Substitutions in a nanobody against GldH

The surface this nanobody covers on GldH, a gliding motility lipoprotein from Flavobacteriaceae, is a stretch of beta strands and neighbouring loops, with exposed hydrophobic side chains set among lysines and glutamates. All structures and outcomes here came from structure prediction, so real binding may differ.

Target sequence (possibly one domain of the protein): MNNSVWKLEEPVVFEVDIDDINSQQNLFLNVRTDSDYPYRNLYIISKMILPNGAVLKDTLEYEMADAFGNWLGDGLTDVKDNKLYYLEKYKFPRKGTYTFEFYQAMRKRGEIDGIQELKGVTDVGLRIEKIQD

Starting nanobody: QVQLQESGGGLVQAGGSLRLSCAGSGRTLSTYDIAWFRQAPGKEREFVSSIYTGSGKTVYRDSVKGRFTIARDNAANAVYLQMNSLKPEDTAVYYCAADRIFEDVEYWGQGTQVTVSS

In silico complex, binder last:
Amino acid sequence: MNNSVWKLEEPVVFEVDIDDINSQQNLFLNVRTDSDYPYRNLYIISKMILPNGAVLKDTLEYEMADAFGNWLGDGLTDVKDNKLYYLEKYKFPRKGTYTFEFYQAMRKRGEIDGIQELKGVTDVGLRIEKIQD
Amino acid sequence: QVQLQESGGGLVQAGGSLRLSCAGSGRTLSTYDIAWFRQAPGKEREFVSSIYTGSGKTVYRDSVKGRFTIARDNAANAVYLQMNSLKPEDTAVYYCAADRIFEDVEYWGQGTQVTVSS
Repeated sequence: MNNSVWKLEEPVVFEVDIDDINSQQNLFLNVRTDSDYPYRNLYIISKMILPNGAVLKDTLEYEMADAFGNWLGDGLTDVKDNKLYYLEKYKFPRKGTYTFEFYQAMRKRGEIDGIQELKGVTDVGLRIEKIQD
Repeated sequence: QVQLQESGGGLVQAGGSLRLSCAGSGRTLSTYDIAWFRQAPGKEREFVSSIYTGSGKTVYRDSVKGRFTIARDNAANAVYLQMNSLKPEDTAVYYCAADRIFEDVEYWGQGTQVTVSS
């Protein structure tokens, strides 16, 4: 993230070549936050663009802090790492290049428009882990 | 709310070219994913090509890859489908559709007829 700001309509993008269509896999988002992140939750819209043009779109909600305001991510400083489930036991239906787009979908309470510049998210990563037998 | 209008269809001989236009009004298309679909009489509507606003990714149906090119023109508020090396099998009504990540509604144009004679 440039300057720890995640702009509305500017997704984080990953391209991944998939050769394994036989194994189930867990997909995670690794989200790093700092002390500028002011919300207890994080809403993300995901878009997976398959090699054939099919789209898998989801709205994802994550807790970033508990009910007492304690941050849930790992870290000894004000920077926290959050490993968040995106897809569980997913089996890729075809080989080829998949494009993932992740949009922040945060809204202020009572407002129609989304937050234009979400502060406090320093990094977003995609992790794909093969599920063993 | 956006309205879509297709244009550029017509009759062309096999091997010829056409450029379809999907023009937007009401809102700029720059924030919308745009896809072209086509439907021949008695057949199901099928995907042709798409362009995605976030990544800039373009996708093509295998049967048109290398012959068709999708491109966005934000200054004209339009998306084009350049169709080269046309075949009789490409004969159909072509529709553009728009989808925006933060809206629950897909928008569709009225369609433009493309007829490729042998």

Numbering runs sequentially along each chain, not by an antibody scheme. Substitutions are always in the binder, and the parent is the best design at that point.

1. T31N, Y52W and S55W together scored below the parent, the starting design. Binder Y52 had rested on target I49 and V55 and hydrogen bonded to the backbone of target G53, while S55 had hydrogen bonded to target E101. T31 only grazed the target. Two tryptophans may have crowded CDR2, but the model could not place the variant reliably.

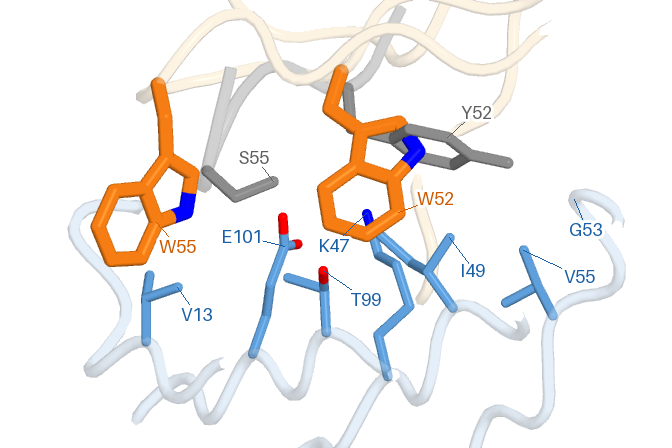
Y52W and S55W laid onto the parent's pose near target V13, I49, V55 and E101, with old side chains gray, new ones orange and target residues blue. Throughout, dashed lines are the polar contacts of just the one model drawn; the text follows the consensus of the predictions, so the two can differ.

2. With R100V and F102Y, computed binding went down. In CDR3, R100 had formed a salt bridge with target E9, and F102 had lain against target L8, E9, I45, Y103 and A105. Valine can neither pair with a carboxylate nor hydrogen bond to it, a plausible cost, although the variant's position was too uncertain to confirm this.

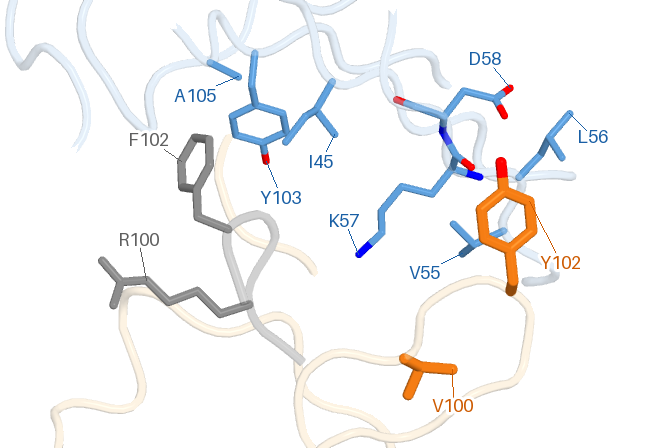
F102Y and R100V laid onto the parent's pose near target I45, K57, Y103 and A105.

3. S55A with I101M was expected to be a weaker binder. Alanine removed the hydroxyl available to target E101, and flexible methionine replaced a branched side chain seated among target I45, K57 and Y103. Either could have mattered, and no dependable pose emerged.

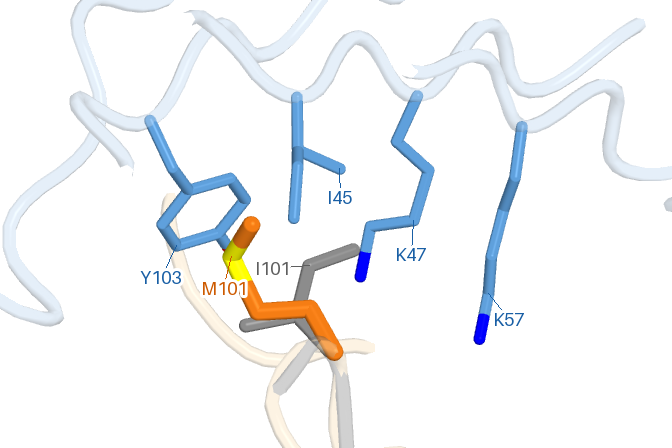
I101M with target I45, K47, K57 and Y103.

4. The variant carrying D33G, S55D and R100K scored below the parent. Binder D33 had formed a salt bridge with target K47, which glycine cannot do, and S55D put a negative charge at a position facing target E101. R100K kept its charge. Less favorable electrostatics is a reasonable guess, though the new contacts could not be established.

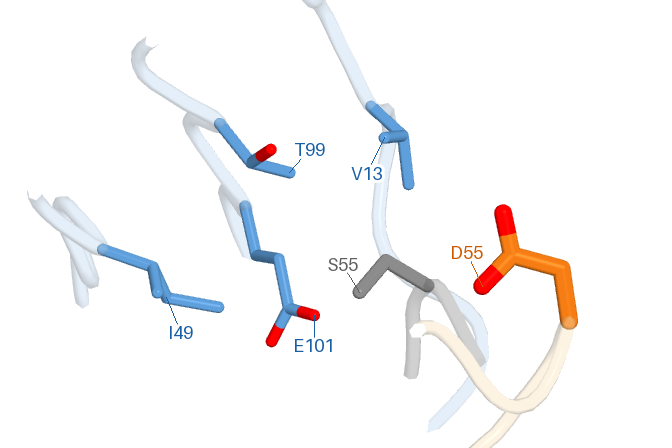
S55D laid onto the parent's pose near target V13, I49, T99 and E101.

5. Computed binding fell with Y52F, S55T and F102L. These chemically mild changes removed the hydroxyl at binder 52, added a methyl group beside target E101, and took the aromatic ring away from the patch around target I45 and Y103. The predicted arrangement was unreliable, and no single substitution could be blamed.

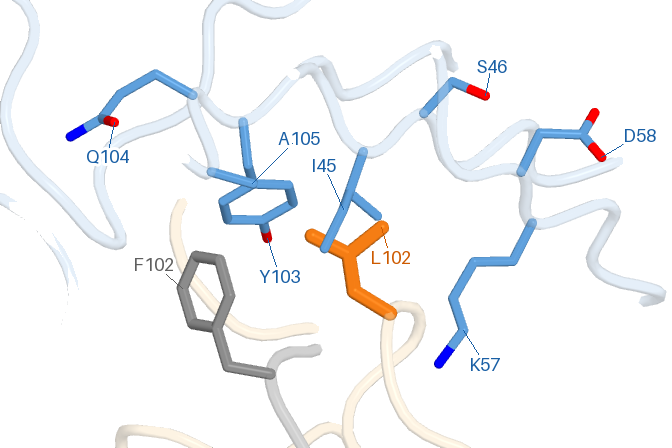
F102L laid onto the parent's pose near target I45, K57, Y103 and A105.

6. K57H, R100Q and F102Y gave a weaker predicted binder. Binder K57 had only brushed target T97 and T99, so the more obvious loss was the charge that R100 offered target E9. That remained an inference, since the model settled on no clear binding mode.

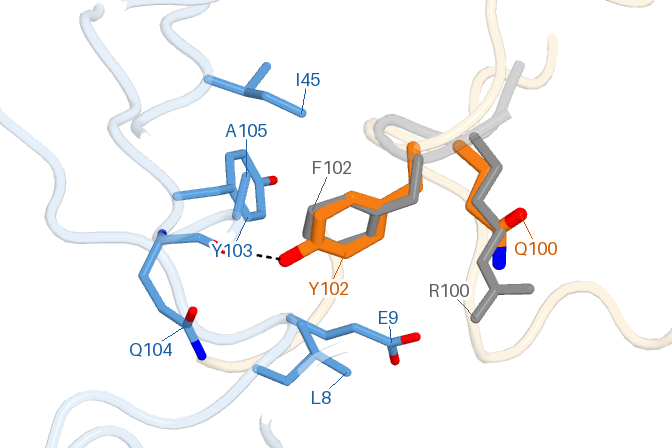
F102Y and R100Q with target L8, E9, I45 and Y103.

7. R100Y with F102Y scored far above the parent and took its place. Y100 traded the salt bridge for a hydrogen bond and packing against target E9. Y102 kept the phenylalanine's contacts and added hydrogen bonds to the backbone of target E9 and Q104. Elsewhere, binder Y52 lost its bond to target G53 but reached target K47, binder K57 met target I49, and the backbone of I101 bonded to target K57.

F102Y had also been in variants 2 and 6, and variant 2 differed from this one only by valine at 100. Tyrosine at 100 therefore mattered in this pairing, perhaps because it offers both a broad ring and a hydrogen bond donor.

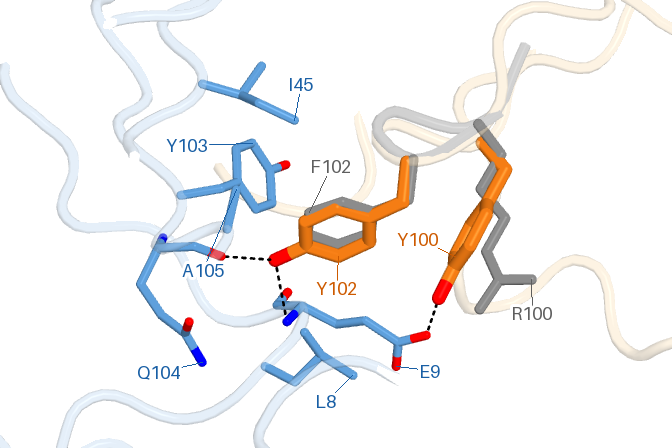
F102Y and R100Y with target L8, E9, I45, Y103 and Q104.

8. Computed binding went up with D99E and V105T, and both were carried forward. Binder D99 had hardly reached target K57, whereas E99, longer by a methylene, formed salt bridges with target K47 and K57. Binder F47 also gained contact with target G53, I101 with target K47, and the E103 backbone with target K57, while binder K57 left target I49. Position 105 had no lasting contact before or after, so the glutamate's reach was the likelier explanation, though it was not tested alone.

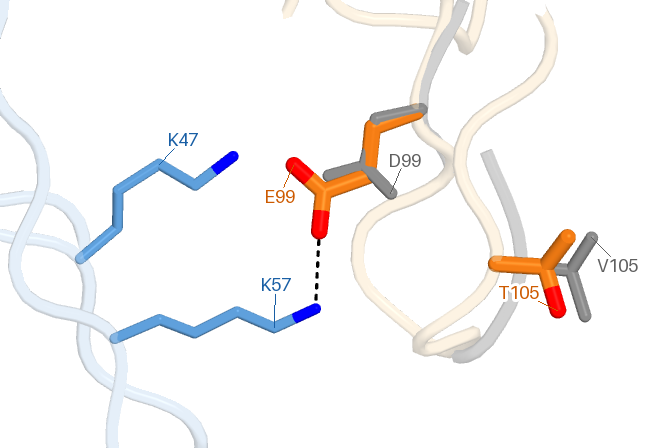
D99E and V105T, shown with target K47 and K57.

9. The combination of T53V, T58I and E106V scored above the parent and became the new one. None of these positions touched the target consistently, before or after, and the only gain was binder K57 returning to target I49. Subtle effects on loop shape are possible, but the contacts did not really explain the result.

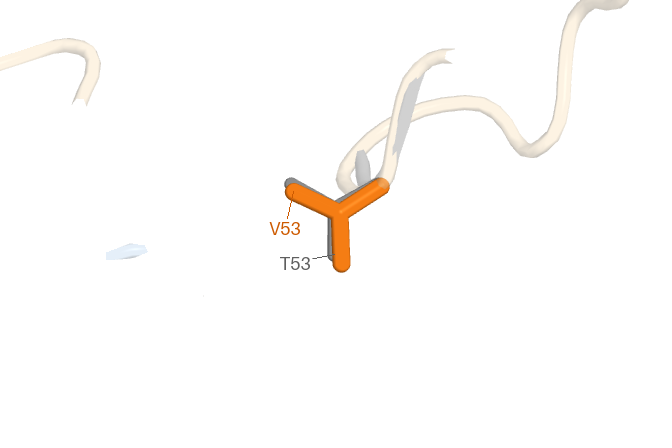
T53V, with no target residue close enough to be drawn.

10. T31V, Y52K and G54D were expected to make a much weaker binder. In the parent, T31 lay against target E9, and Y52 covered target K47, I49 and V55. Lysine swapped that ring for a positive charge near target K47, while aspartate brought a negative one near target E101. Repulsion is plausible at both sites, but the variant could not be positioned with confidence.

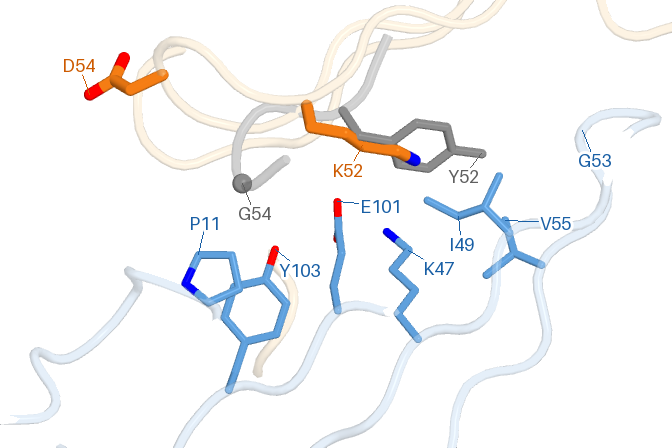
Y52K and G54D with target K47, I49, V55 and E101.

11. With Y52W and E103W, computed binding dropped sharply. W52 touched the same target residues as the tyrosine, K47, I49 and V55. The visible damage was at target K57, which lost its hydrogen bond to the backbone of binder 103 and its packing with I101. Either bulky ring might have nudged CDR3 away from that lysine.

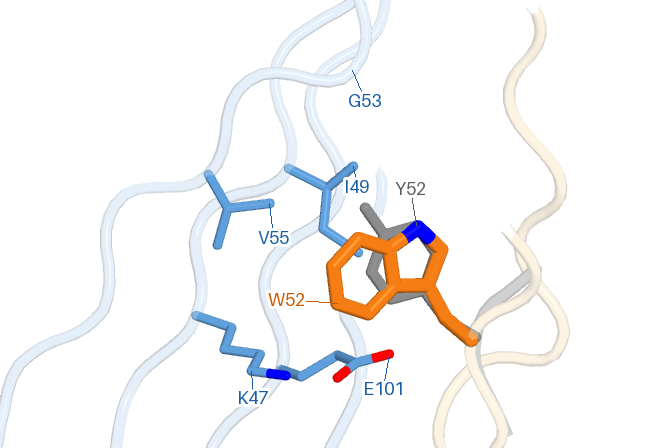
Y52W with target K47, I49, G53, V55 and E101.

12. K57Y plus Y102F scored far below the parent. Binder Y57 met target I49 and T99 just as the lysine had. F102 stayed on the hydrophobic patch but lost contact with target E9 and the hydrogen bonds to the backbone of target E9 and Q104. This pointed to the tyrosine hydroxyl, without clearing K57Y.

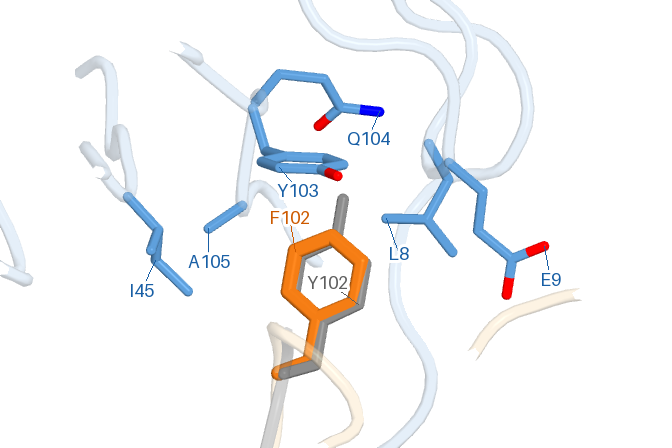
Y102F with target L8, E9, I45, Y103 and Q104.

13. A much weaker binder was predicted for Y52P, G54I and V59I. Proline removed the ring lying over target I49 and V55 and restricted the backbone. Isoleucine added bulk where G54 had skimmed target P11, V13, E101 and Y103, and V59I enlarged a residue touching target G53. CDR2 may have been distorted, but there was no trustworthy pose to inspect.

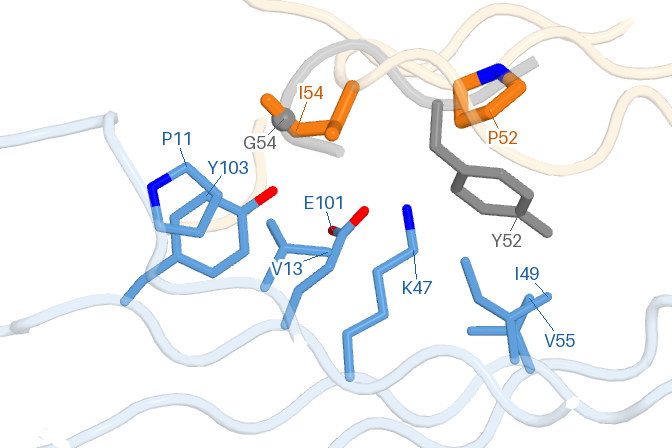
G54I and Y52P with target P11, V13, I49, V55 and Y103.

14. D33G with E99D sent computed binding far down. G33 had no steady contact, and the shorter D99 paired with target K57 but no longer with target K47, which thus lost its acidic partners. Removing D33 also relieved its closeness to the like-charged target E101, but that apparently did not compensate.

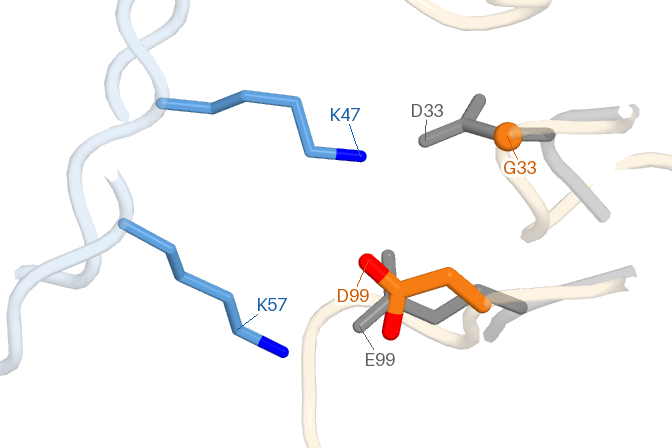
E99D and D33G with target K47 and K57.

15. The variant with Y52F, S55G and Y102F scored well below the parent, by a large margin. F52 kept the tyrosine's packing. G55 lost the hydrogen bonds to target E101 and only grazed target V13, and F102 again lacked the bonds to the target backbone. Binder E99 and I101 also let go of target K47. Losing polar anchors in both loops probably loosened the whole fit.

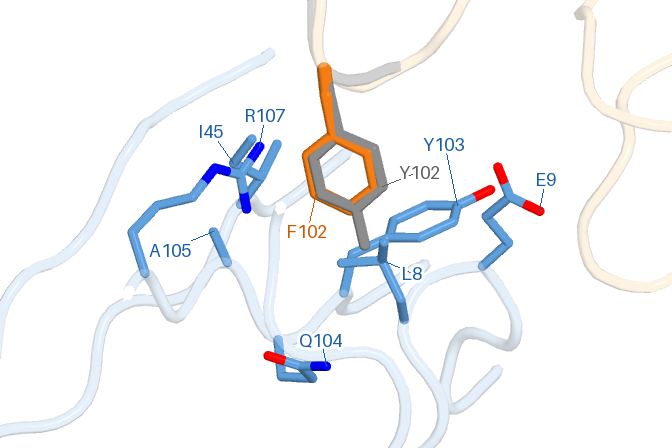
Y102F with target L8, E9, I45, Y103 and Q104.

16. Computed binding went down steeply with T31V, G54K and I101L. Binder I101 had been nestled among target I45, K47, K57 and Y103, where leucine's different branching might fit poorly. Lysine may have been too large for the glycine's spot, and valine removed a hydroxyl near target E9. With the placement uncertain, these explanations could not be separated.

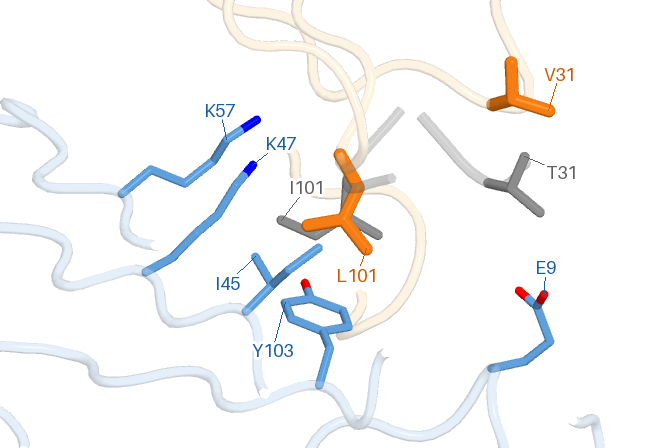
I101L and T31V with target E9, I45, K47, K57 and Y103.

17. D33M and Y102W scored far below the parent, and the nanobody adopted a different pose. M33 gave up the salt bridge to target K47 and made only glancing contact with target I49 and E101. W102 hydrogen bonded to target E9 and touched target I45, but left target L8, Y103, Q104 and A105. The lost charge, the larger ring or both could have caused the shift.

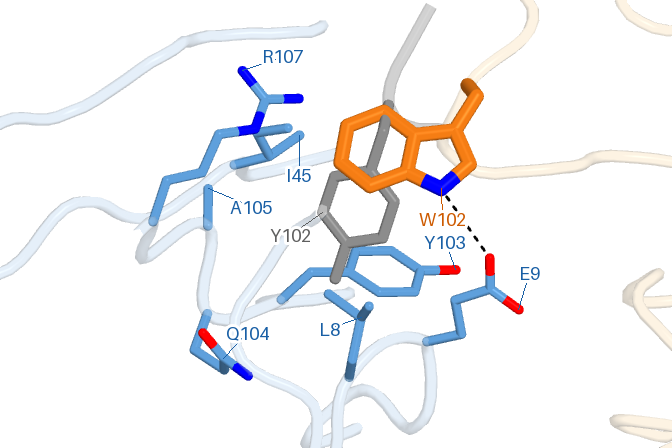
Y102W with target L8, E9, I45, Y103 and A105.

The best design overall was variant 9, which carried T53V, T58I, D99E, R100Y, F102Y, V105T and E106V. It scored far above the start and had a confidently predicted interface.

Final nanobody: QVQLQESGGGLVQAGGSLRLSCAGSGRTLSTYDIAWFRQAPGKEREFVSSIYVGSGKIVYRDSVKGRFTIARDNAANAVYLQMNSLKPEDTAVYYCAAEYIYEDTVYWGQGTQVTVSS

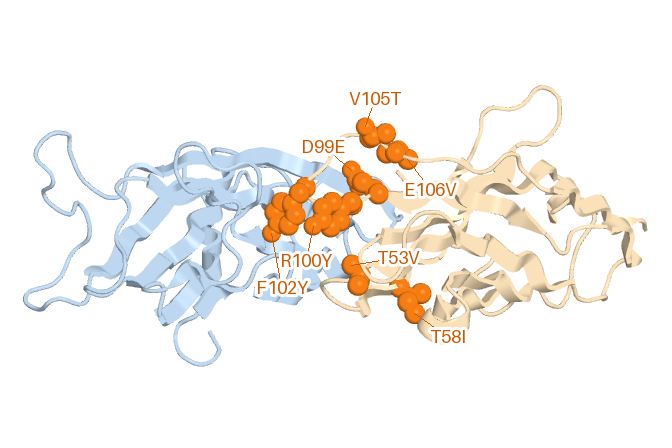
The final complex, with the target pale blue, the binder pale orange and side chains that differ from the start as orange spheres.

For this target, the predictions favor a CDR3 that combines packing with well-placed polar groups. That means glutamate at binder 99 to reach target K47 and K57, tyrosine at 100 against target E9, and isoleucine at 101 over target I45 and Y103. At 102 they favor tyrosine, which covers the hydrophobic patch and also bonds to the target backbone. Outside CDR3, they favor aspartate at binder 33 for target K47, tyrosine at 52 over target I49 and V55, glycine at 54, and serine at 55 for target E101.

The models argue against stripping the acids from around target K47, dropping the hydroxyls at binder 55 and 102, crowding or charging positions 52, 54 and 55, and putting tryptophan at 102 or 103. Because substitutions always came in groups, these preferences are firmer as a set than at any one position.